# Fitting a minibinder to a bacterial effector binding domain

The binder covered a surface formed by a helix, several strands and nearby loops of the target, an effector binding domain protein annotated as a transcriptional regulator from Eubacteriales.

Target sequence: MSLNYITEAKFKKVVFMILEYEKLSFTNLMSVRKVMSYKDIKNEIDNLSKIIKKYNAESLGFIFARPYDITEIDSNKYFDMEILVPVDKKIPDFRDYKFIDNFNLINAFKITHTDSADSLQEVLSDIGEYTSSKNLNPATFVIDASYGSSYMSLSDELEIDIYISM

Starting minibinder, 89 residues: MRIEVEAEFLDEDTALVRVREGDDVRELELPLNQPESPTVVNNDSSGNPSDPPLRVVYFPFELPDGRKRHLVLLSRDGSDSIIAFLEPA

Predicted starting complex, target first:
């Protein structure tokens, strides 16, 4: 009999690193900003991947997600979401997808969060509502898919860095 | 400096929070339901509040070197998810 089965079912972990202000800087990113359900986020990441390949560019393996606001319609959550993917070179704008020359966060602190993919939607929502309620810039969720993890699965344990600008 | 914060529910109104700095581990049992705590309300497309609201609870916390911070706990009624972190000064 496992004595910990109840604890594991309810346990959520947030790994917090206190650093003096951190910087996050990248050049050459492909981006989209639109209202998305959680399910749409996977589709938009796929669309970004297709566009990057269309222009013979390569992703650097990072995916940034920035929830500006959250709305609920019929018990479904929708995010005013910006997704950015750092790439290896400049590529043209395409429809709703925009090329960004520079992405810089300064004066941010980093939280490292480890959890199952099932909880990620709730973390996005909770952090997004928190930062919005404080009139802060959106938090930046950094997913590192460069180490062979399938970000499209989201069924595995994920380590996500969350940058909160103050 | 690296500080790890873990949180879990003890019951619907109480969290167990564990704060680790190296070998220093502190456990705190913290109430989630405080009358003066702010909540965040998200409205649906009709302008009605989404349920349940996000509870935001602050607790004063002192680092081993004497610096003061706030422990922030985010939770919702009926959710088995809780988020905890230290807010910088």
């Amino acid at each position: 009999m496992s004595l910990n089965y109840i604890t594991e079912a309810k346990f959520k972990k947030v790994v917090f690193m206190i650093l003096e202000y951190e910087k996050l800087s990248f050049t050459n990113l492909m981006s989209v900003r639109k209202v998305m359900s959680y399910k749409d986020i996977k589709n938009e990441i796929d669309n970004l991947s297709k566009i990057i390949k269309k222009y013979n560019a390569e992703s650097l393996g990072f995916i940034f997600a920035r929830p500006y606001d959250i709305t609920e319609i019929d018990s479904n959550k929708y995010f005013d979401m910006e997704i950015l993917v750092p790439v290896d070179k400049k590529i043209p704008d395409f429809r709703d997808y925009k090329f960004i020359d520079n992405f810089n966060l300064i004066n941010a602190f980093k939280i490292t969060h480890t959890d199952s993919a099932d909880s990620l939607q709730e973390v996005l929502s909770d952090i997004g509502e928190y930062t919005s309620s404080k009139n802060l810039n959106p938090a930046t969720f950094v997913i590192d898919a460069s180490y062979g993890s399938s970000y499209m699965s989201l069924s595995d344990e994920l380590e996500i860095d969350i940058y909160i600008s103050m | 400096m690296r500080i790890e914060v873990e949180a879990e529910f003890l019951d619907e109104d109480t969290a167990l929070v564990r704060v680790r700095e190296g070998d220093d581990v502190r456990e705190l049992e913290l109430p989630l339901n405080q009358p003066e705590s702010p909540t965040v309300v998200n409205n649906d497309s009709s302008g009605n509040p989404s349920d349940p609201p996000l509870r935001v609870v602050y607790f004063p916390f002192e680092l081993p070197d004497g610096r003061k911070r706030h422990l922030v706990l985010l939770s919702r009624d009926g959710s088995d998810s809780i988020i905890a972190f230290l807010e910088p000064a």

All structures and binding effects here were computational predictions, with no experiments behind them. Each design was made from the best one so far, called the parent, and compared with it. Every replacement was in the binder.

## The helix face and adjoining strands

The first design changed L to Y at position 54, where the leucine lay against D126, E129 and Y130 of the target helix. Predicted affinity was reduced. No reliable binding arrangement emerged, perhaps because the larger ring could not fit against the helix.

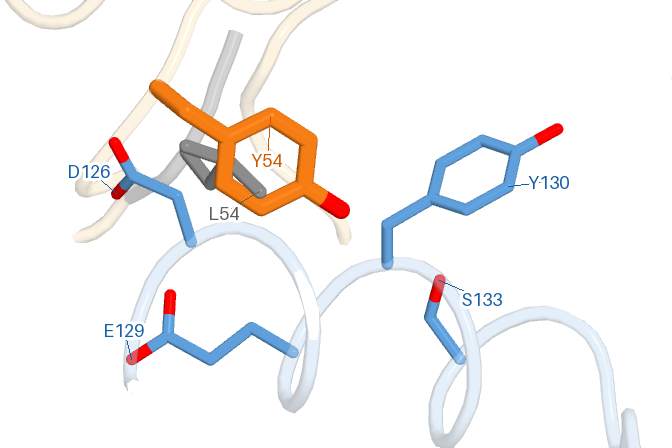
L to Y at position 54 near target D126, E129, Y130 and S133, with the old side chain gray, the new one orange and target residues blue. These views use one predicted model apiece and draw its polar contacts as dashes; the text follows the consensus of the predictions, so the two can differ.

The next combined R to I at position 67, D to M at 80 and L to P at 86. Binder R67 had grazed target E20, D80 sat near the like-charged target E122, and L86 rested on target I18. The predicted effect on affinity was strongly detrimental, and the binder's placement became uncertain. Proline disrupts strands, but no single replacement could be blamed.

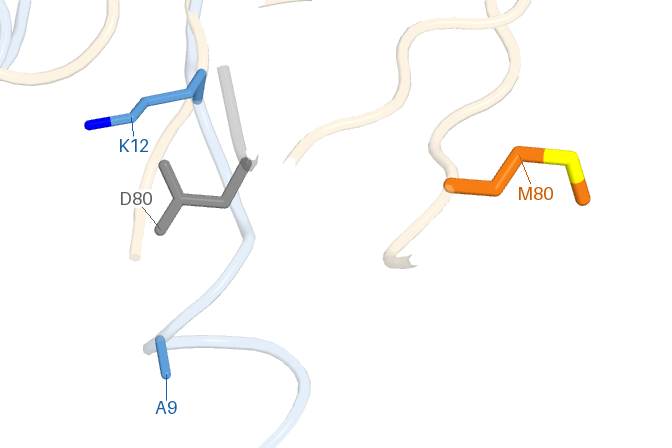
D to M at position 80, laid onto the parent's pose, near target A9 and K12.

V to L at position 72 enlarged a side chain touching target Y130. In predicted binding, this was a step backward from the parent. The leucine still met Y130, but binder E87 lost its hydrogen bond to that residue and its salt bridge to target K134, while binder L54 left target E129. Extra bulk may have displaced the neighbours.

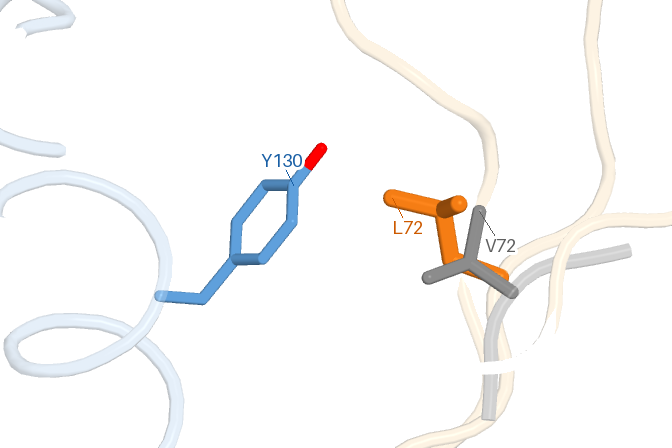
V to L at position 72 beside target Y130.

L to G at position 86 removed the side chain resting on target I18. For this variant, the computed strength of binding shrank sharply, and no dependable complex formed. Like proline, glycine suits strands poorly and cannot match leucine's hydrophobic reach, so either loss could have mattered.

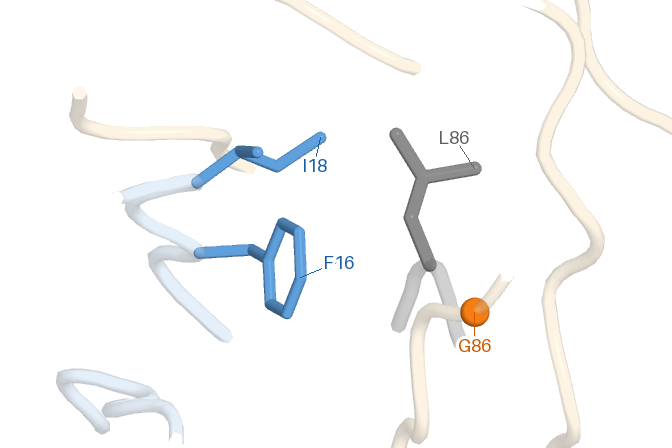
L to G at position 86, laid onto the parent's pose, near target F16 and I18.

Another design changed F to D at position 9, D to L at 44 and Y to F at 58. Only the tyrosine had a recurring contact, brushing target Y130 and K134. Modelled binding worsened greatly, leaving the placement unresolved. Such faint contacts did not explain the result, though exchanging an aromatic strand residue for a charge might have unsettled the fold.

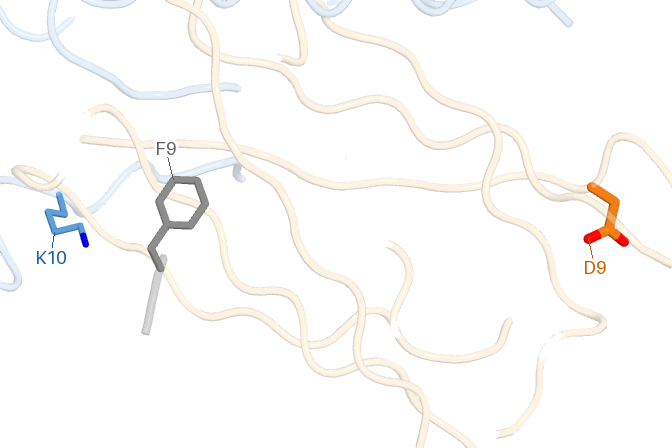
F to D at position 9, laid onto the parent's pose, near target K10.

R to I at position 2 altered a residue lying on target M17. The prediction, in short, was likely no change, and the parent stayed. Isoleucine kept that contact, suggesting it needed no charge. Binder L74 reached target I127 and binder E87 reached target M166, while E87's salt bridge and binder S81's contact with target E122 disappeared.

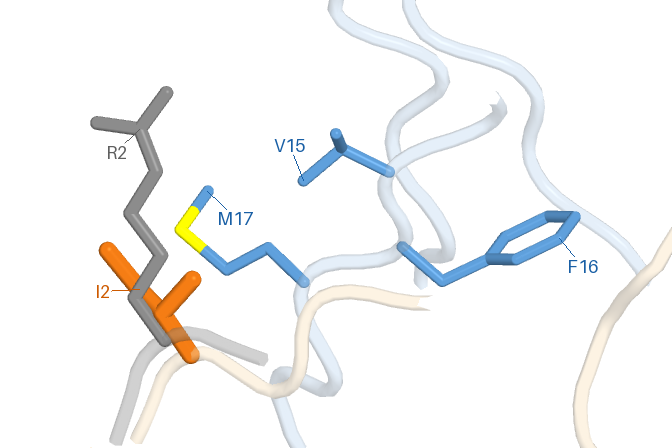
R to I at position 2 near target V15, F16 and M17.

Charge reversals followed: R to D at position 2, R to E at 76 and E to R at 87. Binder R2 had touched target M17, R76 formed salt bridges with target D126 and E129 despite nearby K77, and E87 bonded to target Y130 and K134. Predicted affinity was greatly reduced, with no convincing docked structure. Attraction plausibly became repulsion at 76 and 87, although their effects were not separated.

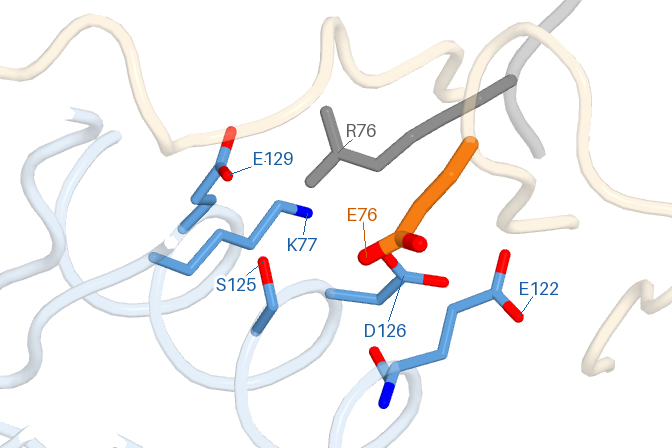
R to E at position 76, laid onto the parent's pose, near target K77, E122, S125, D126 and E129.

## Loops and margins of the interface

One design combined P to Q at position 38, T to I at 39 and S to L at 50. Of these, only the serine engaged the target, touching and hydrogen bonding to E72. The computed effect on affinity was beneficial, and this design became the parent. Binder L50 lay on target E129, while positions 38 and 39 stayed out of contact. Binder D44 gained contact with target T71 and a hydrogen bond to the E72 backbone, though binder V72 left target Y130. The loop may have seated better, but the credit belonged to the replacements together.

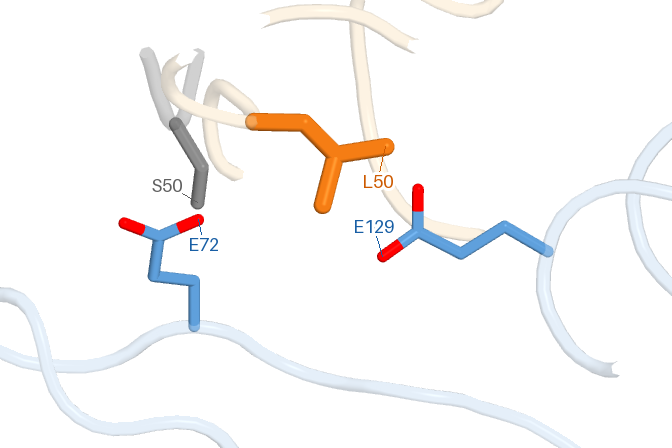
S to L at position 50 near target E72 and E129.

L to A at position 63 shortened a side chain touching target L19. In modelled binding, this was a step backward. Alanine made no lasting contact, so the cost probably came from lost hydrophobic packing, against the target or within the binder.

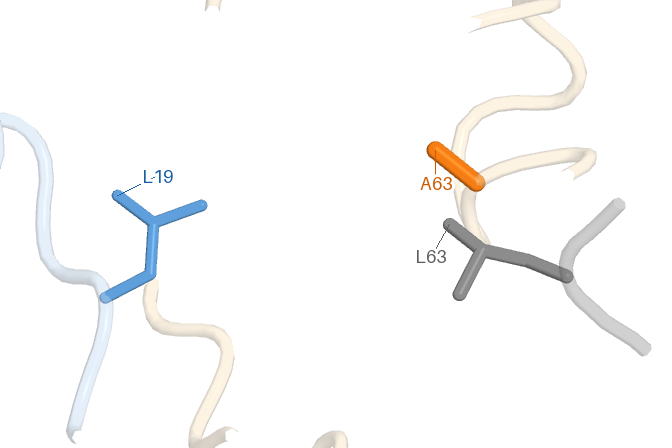
L to A at position 63 near target L19.

I to V at position 83 trimmed a residue resting on target V123. For this variant, the expected strength of binding shrank. Valine still touched V123, but binder R76 lost its salt bridge to target E129, and binder D51 its backbone hydrogen bond to target E72. The smaller side chain may have let the binder settle differently.

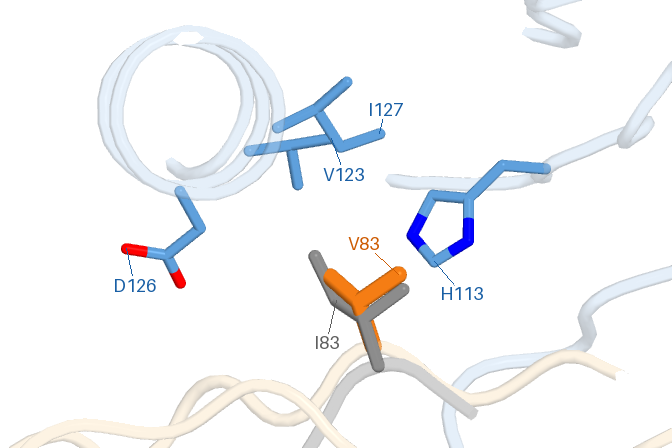
I to V at position 83 near target H113, V123, D126 and I127.

R to L at position 2 changed a residue that, in this parent, lay on target F16. Predicted binding worsened. Leucine met target M17 instead, and binder I3 and L63 both lost target L19. Since isoleucine had been tolerated, side-chain shape or the different parent seemed a likelier cause than the missing charge.

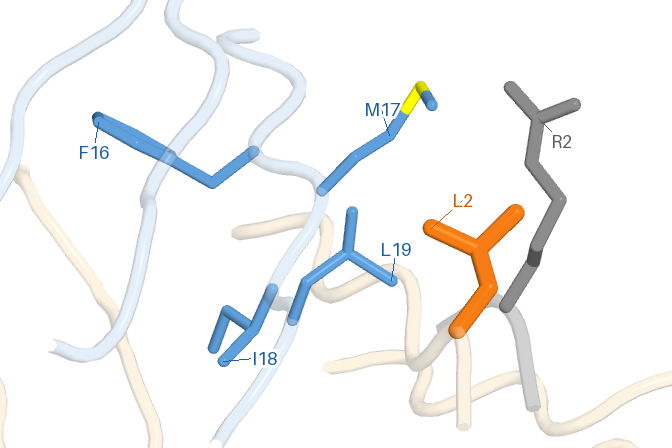
R to L at position 2 near target F16, M17, I18 and L19.

P to N at position 52 altered a loop residue with no persistent target contact. The short version of the prediction was likely better binding, and this design became the parent. Asparagine also stayed clear, but binder S45 gained contact with target D69 and a backbone hydrogen bond with target I70. Removing proline's constraint may have let the loop adjust, outweighing the loss of binder L63 and L86 contacts with target L19.

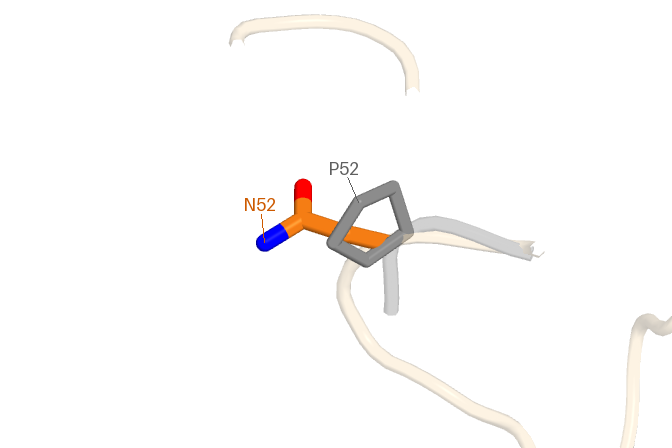
P to N at position 52, with no target residue close enough to draw.

## The binder's strands and their connections

E to V at position 27 changed a strand residue that did not engage the target. Predicted affinity was essentially unchanged, and the parent was retained. Valine made no contact either, consistent with a peripheral site. Binder L63 regained target L19, while binder Y58 lost a hydrogen bond to target K134.

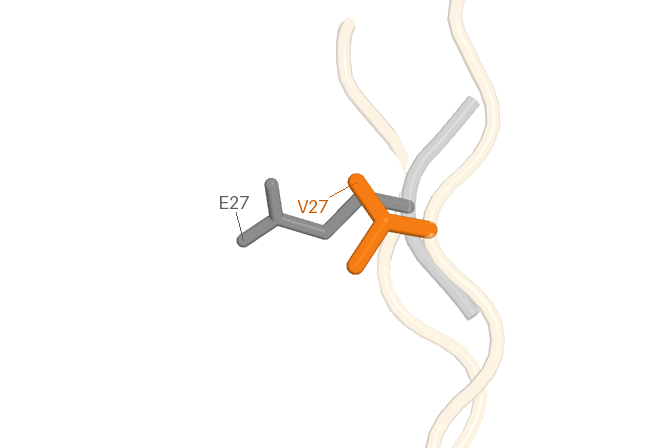
E to V at position 27, with no target residue close enough to draw.

Y to F at position 58 removed the hydroxyl that bonded to target K134 in the parent. No effect on affinity was expected, and the parent stayed. Phenylalanine only skimmed K134, suggesting that the bond added little, as is common where water competes.

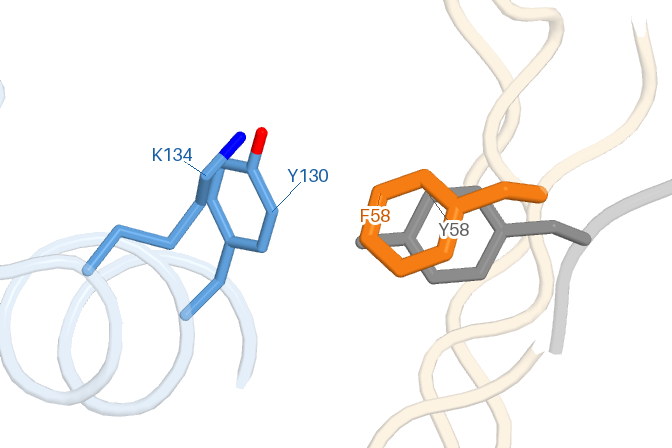
Y to F at position 58 near target Y130 and K134.

Another design changed E to L at position 4, V to R at 5 and E to D at 6. Binder E4 had formed a salt bridge with target K13, V5 paired its backbone with target V14, and E6 brushed target K12 and K13. In predicted binding, this was a large step backward. The binder docked differently, with L4 grazing target E122 and D126, R5 grazing D126, and D6 out of contact. Together, the replacements probably disrupted the strand pairing.

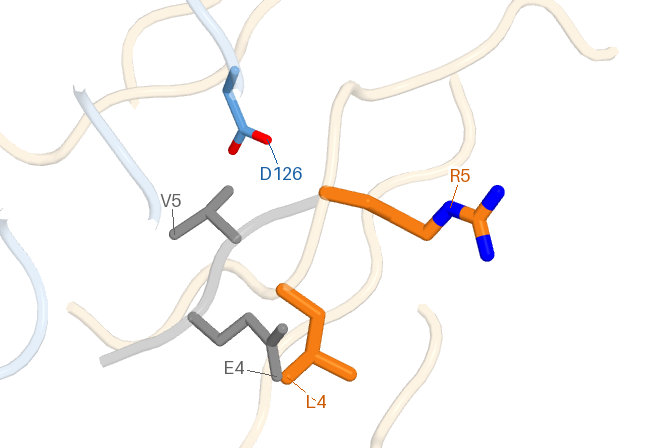
E to L at position 4 and V to R at 5 near target D126, with the old binder laid onto the new pose.

D to I at position 80 changed a loop residue without a steady partner in this parent. For this variant, the computed strength of binding shrank markedly. The binder shifted, isoleucine just reached target K12, and binder Y58 lost its bond to target K134. Aspartate may have supported a loop shape that hydrophobic residues could not, which would also fit the earlier methionine design.

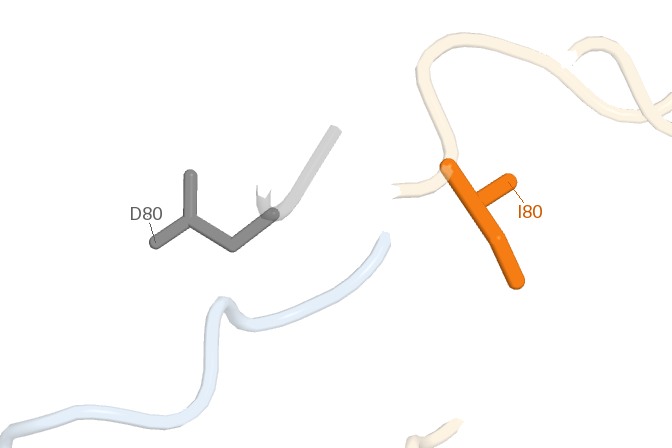
D to I at position 80, with the old binder laid onto the new pose and no target residue close enough to draw.

V to A at position 57 shortened a strand residue with no regular target contact. Modelled binding improved, and the replacement was kept. Alanine did not engage the target either, but binder L63 returned to target L19. Internal repacking was a possible cause, which the contacts alone could not establish.

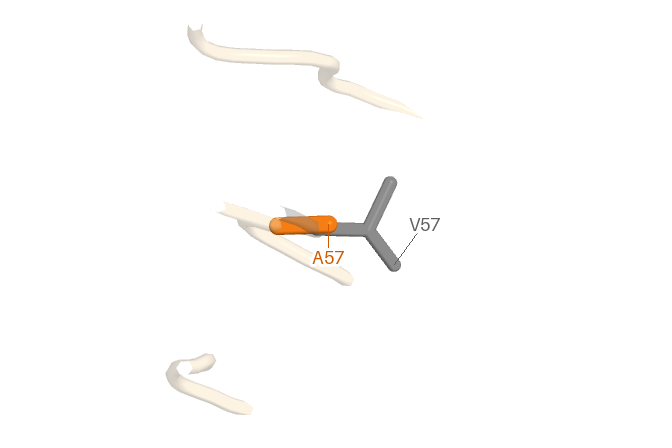
V to A at position 57, with no target residue close enough to draw.

## The interface as a whole

That design was the overall best, with a confidently modelled interface and far better predicted binding than the start. It carried Q38, I39, L50, N52 and A57.

Final sequence: MRIEVEAEFLDEDTALVRVREGDDVRELELPLNQPESQIVVNNDSSGNPLDNPLRVAYFPFELPDGRKRHLVLLSRDGSDSIIAFLEPA

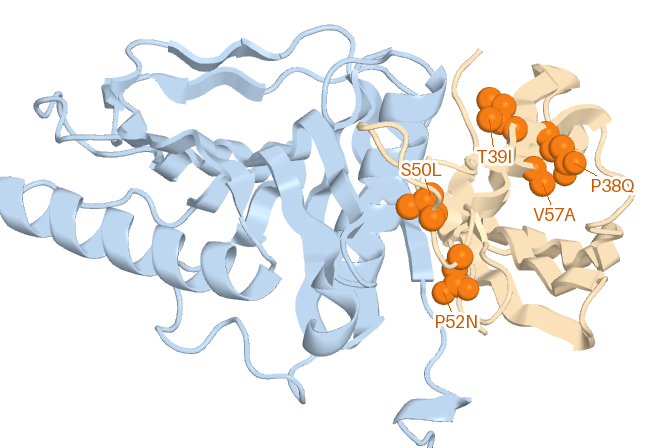
The final complex, with the target pale blue, the binder pale orange and side chains differing from the start as orange spheres.

Against the target helix around V123, D126 and Y130, the predictions favored closely sized hydrophobic residues: binder L54 and I83, supported by V72, with V56, L74 and F85 also touching Y130. Binder R76 complemented target D126 and E129, while binder E87 met target Y130 and K134. Along target V15 to L19, they favored backbone pairing through binder I3 and V5, with leucines at 63 and 86 for packing. Beside target D69 to E72, they favored polar contacts from binder D44 and S45, in a loop carrying L50 and N52.

The predictions argued against extra bulk at binder positions 54 and 72, smaller residues at 63 and 83, glycine at 86, leucine at 2 and isoleucine at 80. They also disfavored the combined charge reversals and the joint rewriting of positions 4 to 6. Positions 27 and 58 were more forgiving, and the gains at 52 and 57 suggested that residues outside the contact surface could help position those within it.